Engineer: The target is 2,3-dihydro-2,3-dihydroxybenzoate dehydrogenase: MNPTYDFSGRTAFVTGAARGMGLAAATGFAEAGANVALVDRDPDELETVVARFTEAGHKAIGITCDVTEESQVKQAVERAVAEFGSLDMAFNNAGIQADATELADISLDDFDHMQSINLRGIFACMKYELIQMREQESGAIVNNSSLGGFVGVPGRATYHAAKHGVHGLTKTAGLDYAARGIRVNAVAPGIIDTPMVADMKNAEEGVIEDMMRDVPIKRLGRAEEVAAAVLWLCSDASSFVVGHVIAVDGGYVAR

The starting minibinder is: GLSPAQREFLAEYRRLKRRAAEAAAAGDEDNALRVSVYADSDISTWTLVATDKDGKVVAMKFLFE

The predicted pose of the binder on its target:
Amino acid sequence: MNPTYDFSGRTAFVTGAARGMGLAAATGFAEAGANVALVDRDPDELETVVARFTEAGHKAIGITCDVTEESQVKQAVERAVAEFGSLDMAFNNAGIQADATELADISLDDFDHMQSINLRGIFACMKYELIQMREQESGAIVNNSSLGGFVGVPGRATYHAAKHGVHGLTKTAGLDYAARGIRVNAVAPGIIDTPMVADMKNAEEGVIEDMMRDVPIKRLGRAEEVAAAVLWLCSDASSFVVGHVIAVDGGYVAR
Amino acid sequence: GLSPAQREFLAEYRRLKRRAAEAAAAGDEDNALRVSVYADSDISTWTLVATDKDGKVVAMKFLFE
């Protein structure tokens, strides 16, 4: 038995919404009756997704936005509020990965680039979401972290620094706004299935088996499983959850 | 469909797994390898690591898509 939510009359703001976990969360919000601002840097993928949402009868708009550009983030939040009248729920999911490199070989430009999206970009989204939500005295923000917010992996210093930093933003903003009806939390997804997994598995079954060695549930997660946690954290069912990072990882970090 | 980067990653994976299997079959503890594969949340980046009997990293390869 799965929970159902009624988000009618509420607005969800989802970054990185064109695919993956962002699309899964946006879909969950829309199926629960929310107005959805689908935010992504890729205007073509975004247009395709918006058309699909509209055909399904969902209330959605697409907003092209590069989260490294503060003015674009401000304008994206303002457009969502202008269209729907409020901003009630946010999933700050936009992010990148980089080639793995030993820390001593990482250029400062590559370090800055990673932080500009995965840390500073999250901060910028939170900033403008909170400016709106503090006026409303209501709202729920969910930041997307990863296993990289809890543990290290060789070769990924910049990504892990950013994801650990997102936990700090989440905790502090949660404490700053809890008394004003605003909750800030995060999800930390484990290893989530994508089309790339099927191609690699078909080419070499053993590679997935070795990857699952450190995942107690012994399978990949689905984007919808992460989205379920995001929706719960935005709902009244989690009203006493503040400043928390929930691992959705099949037991990975419990080890 | 595999990309060139995916093919290179799997080639190294297969090479290290073969080395590990050969050492194990020969009872060659000095050349024993443990091959591990890690991924991130959206599974867009994979890390292949081989460690020797003392836990020292002797090979590492990354896949970024």
């Amino acid at each position: 038995m799965n929970p159902t939510y009624d988000f009618s009359g509420r607005t969800a703001f989802v970054t990185g919404a064109a695919r993956g976990m962002g699309l899964a969360a946006a879909t969950g919000f829309a199926e629960a009756g929310a107005n959805v601002a689908l935010v992504d840097r890729d205007p073509d993928e975004l247009e395709t997704v918006v058309a699909r949402f509209t055909e399904a009868g969902h209330k959605a708009i697409g907003i092209t936005c590069d989260v490294t550009e503060e003015s674009q983030v401000k304008q994206a939040v303002e457009r969502a509020v202008a269209e729907f009248g409020s901003l009630d729920m946010a999933f700050n999911n936009a992010g990148i990965q980089a080639d793995a490199t030993e820390l001593a070989d990482i250029s400062l430009d590559d370090f800055d680039h990673m932080q500009s999206i995965n840390l500073r970009g999250i901060f910028a989204c939170m900033k403008y979401e909170l400016i709106q939500m503090r006026e409303q005295e209501s709202g729920a923000i969910v930041n997307n972290s990863s296993l990289g917010g809890f543990v290290g992996v060789p070769g990924r210093a910049t990504y892990h620094a950013a994801k650990h930093g997102v936990h700090g933003l989440t905790k502090t903003a949660g404490l700053d706004y809890a008394a004003r009806g605003i909750r800030v939390n995060a999800v930390a997804p484990g290893i989530i299935d994508t089309p790339m997994v099927a191609d690699m598995k078909n080419a070499e079954e053993g590679v997935i088996e070795d990857m699952m060695r450190d995942v107690p549930i012994k399978r990949l997660g689905r984007a919808e499983e992460v989205a379920a946690a995001v929706l719960w954290l935005c709902s009244d069912a989690s009203s006493f959850v503040v400043g928390h990072v929930i691992a959705v990882d099949g037991g990975y970090v419990a080890r | 469909g595999l990309s060139p980067a995916q093919r290179e990653f799997l080639a190294e994976y297969r090479r290290l797994k073969r080395r590990a299997a050969e050492a194990a079959a020969a009872g060659d503890e000095d050349n024993a390898l443990r091959v591990s594969v890690y991924a991130d949340s959206d599974i867009s980046t994979w890390t292949l690591v081989a460690t020797d009997k003392d836990g020292k990293v002797v090979a590492m390869k990354f896949l970024f898509e």

Analyst: All structures and binding outcomes here are computed, and none has been checked by experiment.

Engineer: What does R34→K do to the binder?

Analyst: The predicted effect is neutral. Lysine, like arginine, puts a positive charge on the first strand near the target's R213, so any repulsion presumably remains.

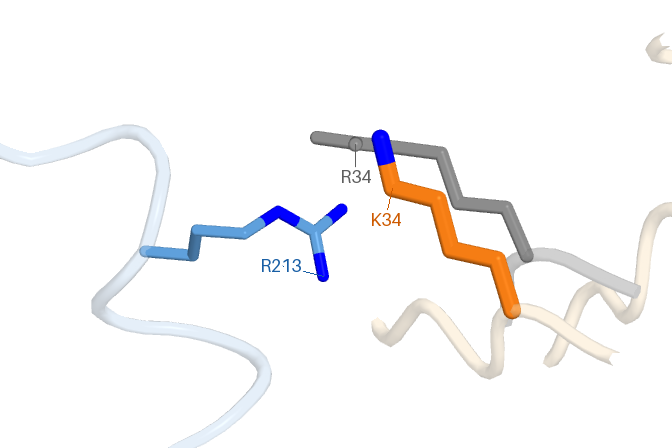
R34→K beside target R213, with the old side chain gray, the new one orange and target residues blue. Here and below, any dashes link polar atoms that lie close in one sampled model; the discussion ignores those that don't recur across predictions.

Engineer: And F62→M, on the third strand?

Analyst: It ranks about level with the template, the best design so far. Phenylalanine rests against target A100, while flexible methionine also reaches A98 and D99, to no apparent benefit.

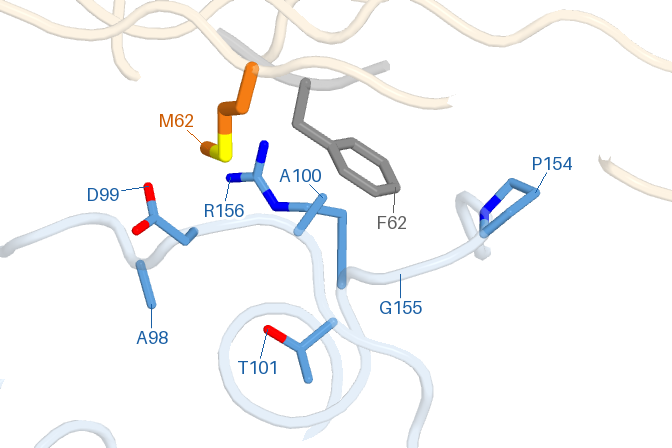
F62→M near target A98, D99 and A100.

Engineer: How about L10→E + S41→K + F62→L?

Analyst: This candidate ranks lower, with no reliable placement on the target. In the template, L10 lies against target M200, E204 and V207, and S41 hydrogen-bonds to the backbone of P189. Charges could be unwelcome at either spot, but the mutations can't be separated.

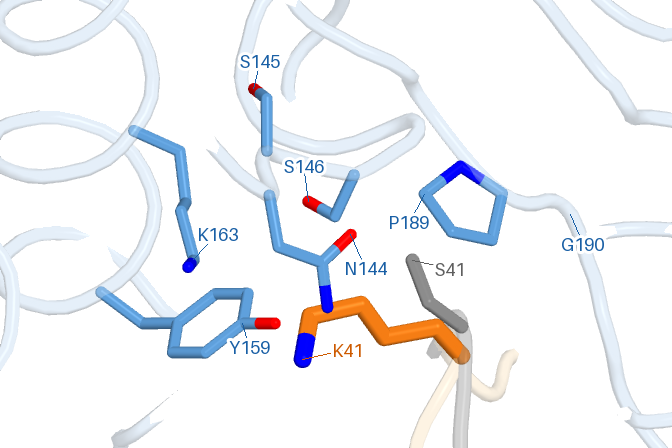
S41→K near target Y159, K163 and P189.

Engineer: What comes of I43→G + T45→V?

Analyst: Predicted binding is essentially unchanged. Loop residue I43 has no stable contact to lose, and glycine only grazes target M196 and V197. Valine, shaped like threonine, keeps position 45 against target Q97 and R156, suggesting the hydroxyl is dispensable.

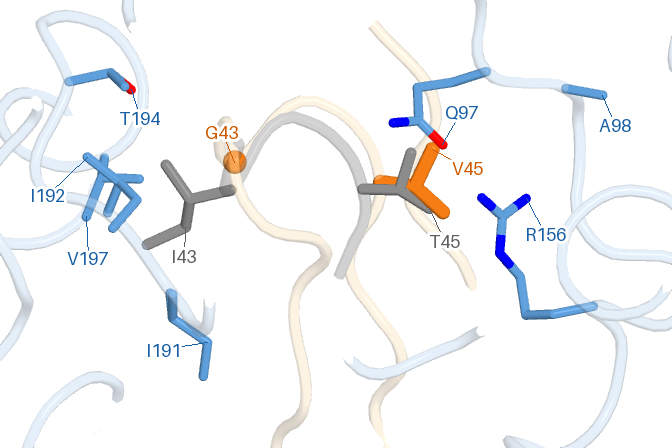
I43→G + T45→V near target Q97, R156 and V197.

Engineer: And Q6→D + T47→V?

Analyst: The pair is computed to be neutral. Aspartate, like glutamine, touches target M200 from the helix. Valine trades T47's hydrogen bond to target R156 for nonpolar contact with R156 and A100, apparently an even exchange.

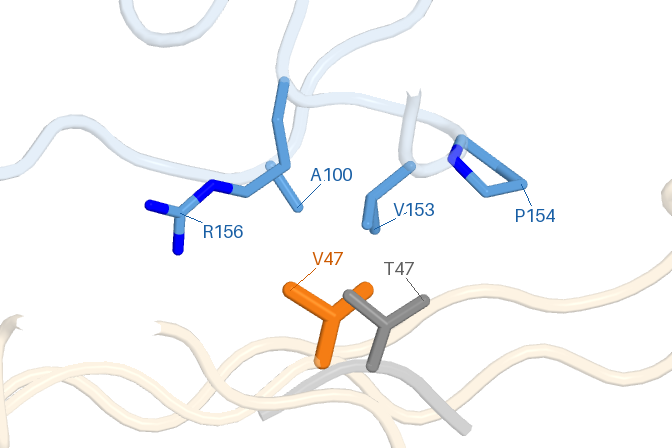
T47→V near target A100 and R156.

Engineer: What about Y13→N + Y38→L + A39→F?

Analyst: It underperforms badly in silico, and its docking is uncertain. Y13 normally lies along the target's 204–210 stretch, hydrogen-bonding to D210 and the backbones of G206 and V207. Asparagine probably can't span that surface. However, phenylalanine could also crowd target M211, where A39 sits, and Y38's light contact changes too, so the cause stays open.

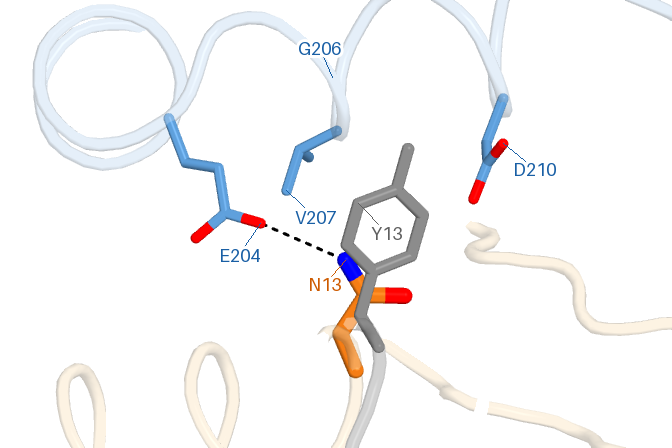
Y13→N beside target E204, G206, V207 and D210.

Engineer: How does L63→R fare?

Analyst: Its rank hardly moves. Leucine touches target M200, whereas arginine settles against M196. Its long carbon stem may be an adequate substitute.

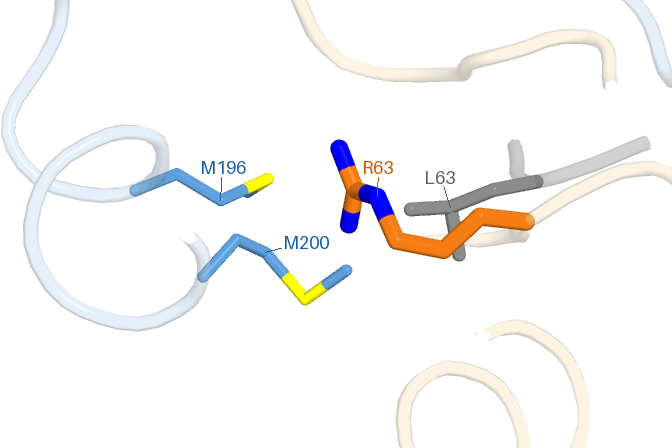
L63→R near target M196 and M200.

Engineer: And L2→I + K17→I?

Analyst: There is little predicted effect. Position 2 keeps target D199 and A203 but leaves M200. Position 17 loses its salt bridge to target D210 and also its like-charge encounter with R213, which may cancel out.

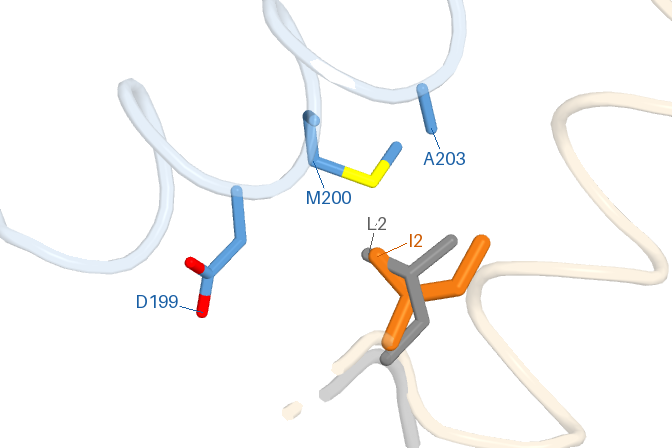
L2→I near target D199, M200 and A203.

Engineer: What happens with D42→E + W46→F?

Analyst: This is predicted to improve binding and becomes the template. D42 only brushes the target, but the longer glutamate fits against G20, M21 and I192, hydrogen-bonding to M21's backbone. Phenylalanine on the second strand keeps tryptophan's contacts with target M196, M200 and M211, though not V207 and I208. The binder's D40 also gains hydrogen bonds to target Q97 and L147. A better-seated loop is a plausible reason, though neither mutation is isolated.

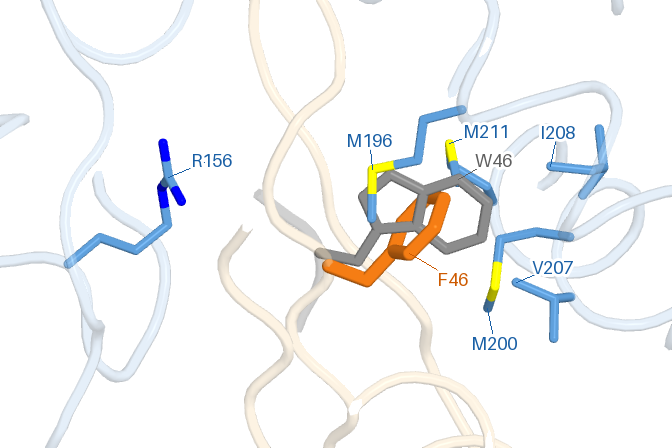
W46→F among target M196, M200, V207, I208 and M211.

Engineer: Then K17→F + D40→E + T47→I?

Analyst: The predicted effect is strongly negative, leaving no trustworthy bound structure. D40 hydrogen-bonds to target S146 and the backbones of L147 and G148, a network that an extra carbon could disrupt. Earlier candidates tolerate nonpolar residues at 17 and 47, which casts suspicion on D40→E without proving it.

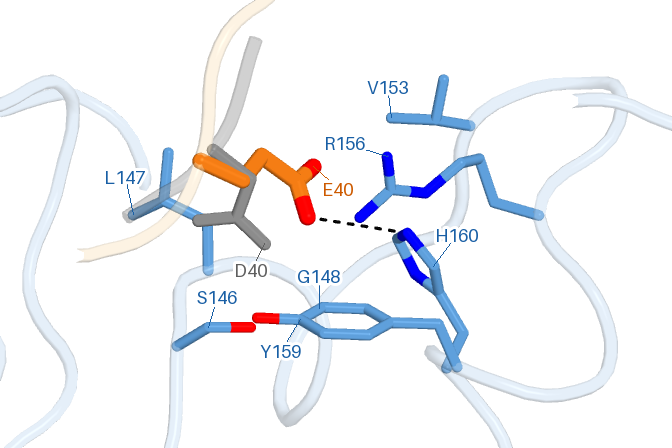
D40→E beside target S146, L147, G148 and Y159.

Engineer: What does I43→V do?

Analyst: It ranks higher and is carried forward. In this template, I43 presses against target I191, I192, V197 and L220. Valine retains only V197 among those packing partners, while keeping the backbone hydrogen bonds to I192 and T194. The smaller side chain may simply fit a tight space more comfortably.

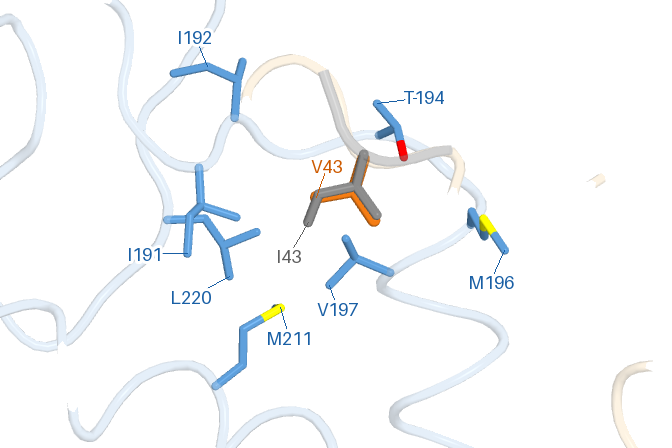
I43→V among target I191, I192, T194, V197 and L220.

Engineer: How about L2→M + F46→Y + F62→H?

Analyst: These are computed to be highly unfavorable. Position 2 still touches target A203. Tyrosine hydrogen-bonds to the backbone of target V197 but loses V207 and I208, while histidine bonds to A100's backbone but loses T101. The binder's D40 also gives up its hydrogen bonds to Q97 and L147. The new polar contacts seem poor compensation.

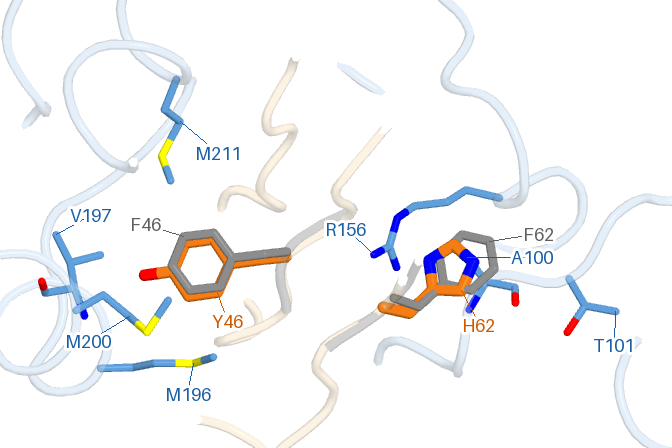
F46→Y + F62→H near target A100, T101, V197 and M200.

Engineer: And F62→Y alone?

Analyst: It ranks far lower. The ring stays on target A100 but leaves T101, and the binder's D40 loses hydrogen bonds to Q97 and S146. The added hydroxyl may shift the binder enough to unsettle that loop, though local contacts hardly explain so large a drop.

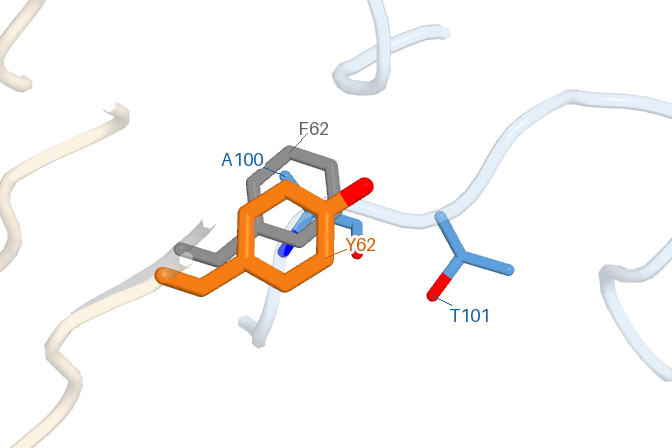
F62→Y beside target A100 and T101.

Engineer: What about L2→F + L10→I + F64→S?

Analyst: The candidate outperforms the template in silico and replaces it. Position 2 loses its hold on target A203, while I10 adds A203 to leucine's contacts with M200 and E204. Serine exchanges ring packing on target Q97, A98 and D99 for a hydrogen bond to D99, which may suit that polar loop. Individual contributions remain unknown.

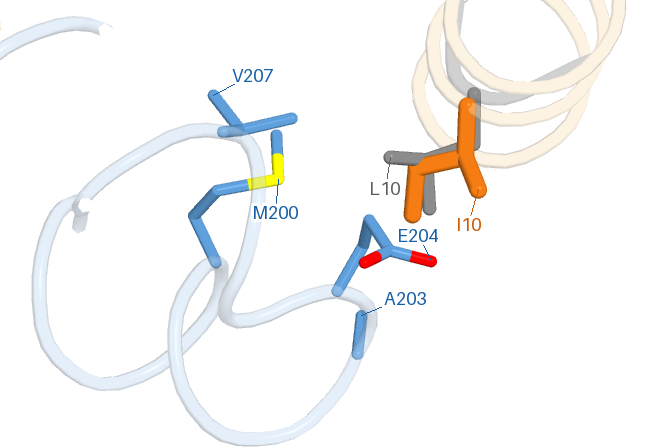
L10→I near target M200, A203 and E204.

Engineer: And F2→L + A39→G + E42→D?

Analyst: This is predicted to impair binding severely. Leucine regains target D199 and A203, and glycine, like alanine, makes only glancing contact. Aspartate loses glutamate's packing and its hydrogen bonds to target M21 and Q97. That fits a need for glutamate's reach, although glycine could also loosen the loop.

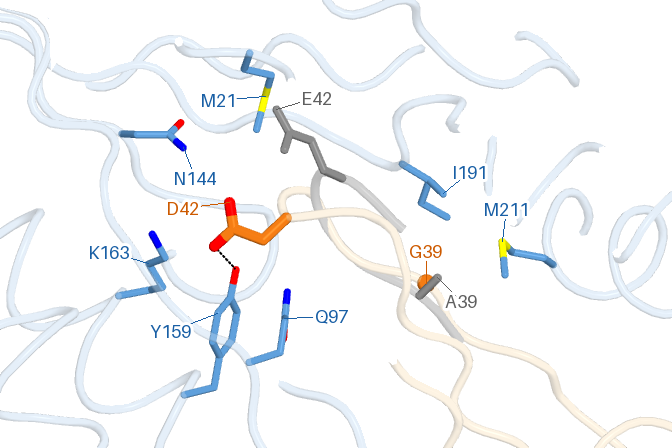
E42→D + A39→G near target M21, Q97, I191 and M211.

Engineer: How does V37→A fare?

Analyst: It is computed to be very unfavorable. From the first strand, valine contacts target V207, D210 and M211, whereas alanine reaches only M211. Removing the branches probably leaves a gap, and the binder's I10, Y38 and D40 lose contacts as well.

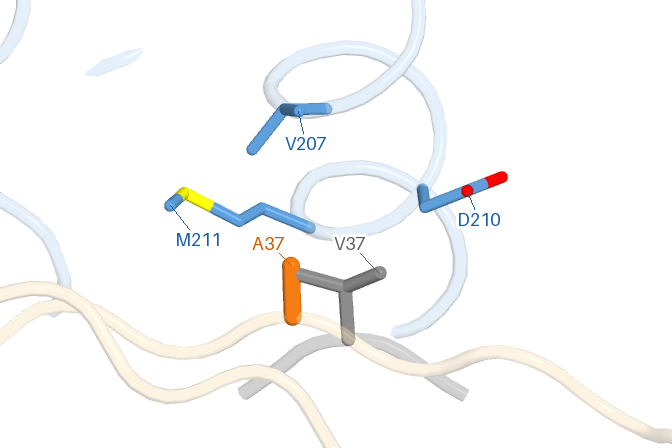
V37→A beside target V207, D210 and M211.

Engineer: And F46→R?

Analyst: The predicted effect is sharply negative. Arginine forms a salt bridge with target E204 and keeps V207 and M211, but abandons M196, M200 and I208. The binder's F9 and I10 also lose M200. An ion pair apparently can't replace a ring in this hydrophobic patch.

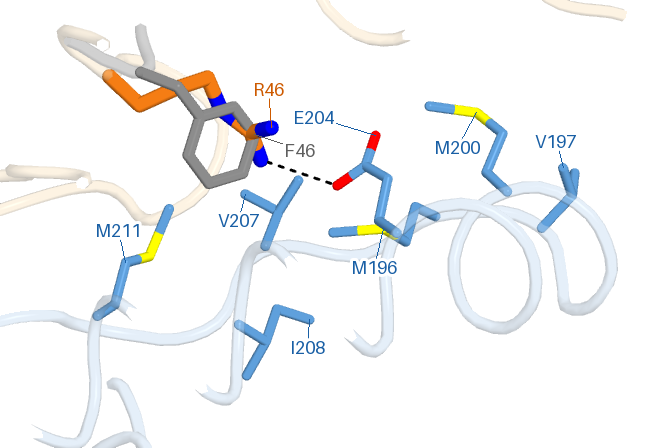
F46→R among target M196, M200, E204, I208 and M211.

Engineer: Which design comes out best overall?

Analyst: The one carrying L2→F + L10→I + D42→E + I43→V + W46→F + F64→S. It ranks far above the start, with a confidently predicted interface: GFSPAQREFIAEYRRLKRRAAEAAAAGDEDNALRVSVYADSEVSTFTLVATDKDGKVVAMKFLSE

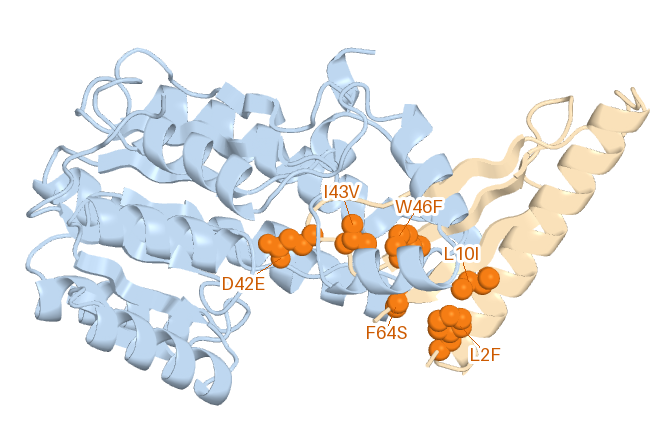
The final complex, with the target pale blue, the binder pale orange and side chains that differ from the start as orange spheres.

Engineer: So what does this target want from a binder?

Analyst: The predictions favor nonpolar coverage of target M196, M200, V207, I208 and M211, supplied by a phenylalanine at binder position 46, branched V37, and F9 and I10. Alongside, Y13 hydrogen-bonds to target D210 and R14 pairs with E204.

In the binder's loop, they favor short, acidic D40 near target S146–G148, longer E42 reaching M21, and compact V43 with its backbone bonded to I192. Near target D99 and A100, they favor a nonpolar residue at 62 and accommodate a small polar one at 64. The preferences at 10, 13, 40, 42 and 64 rest on combined mutations and are less certain.

The clearest things to avoid are shrinking V37, putting arginine at 46 and adding a hydroxyl to F62. Extra polar contacts are not predicted to help when hydrophobic packing or the loop's hydrogen bonds are lost along the way.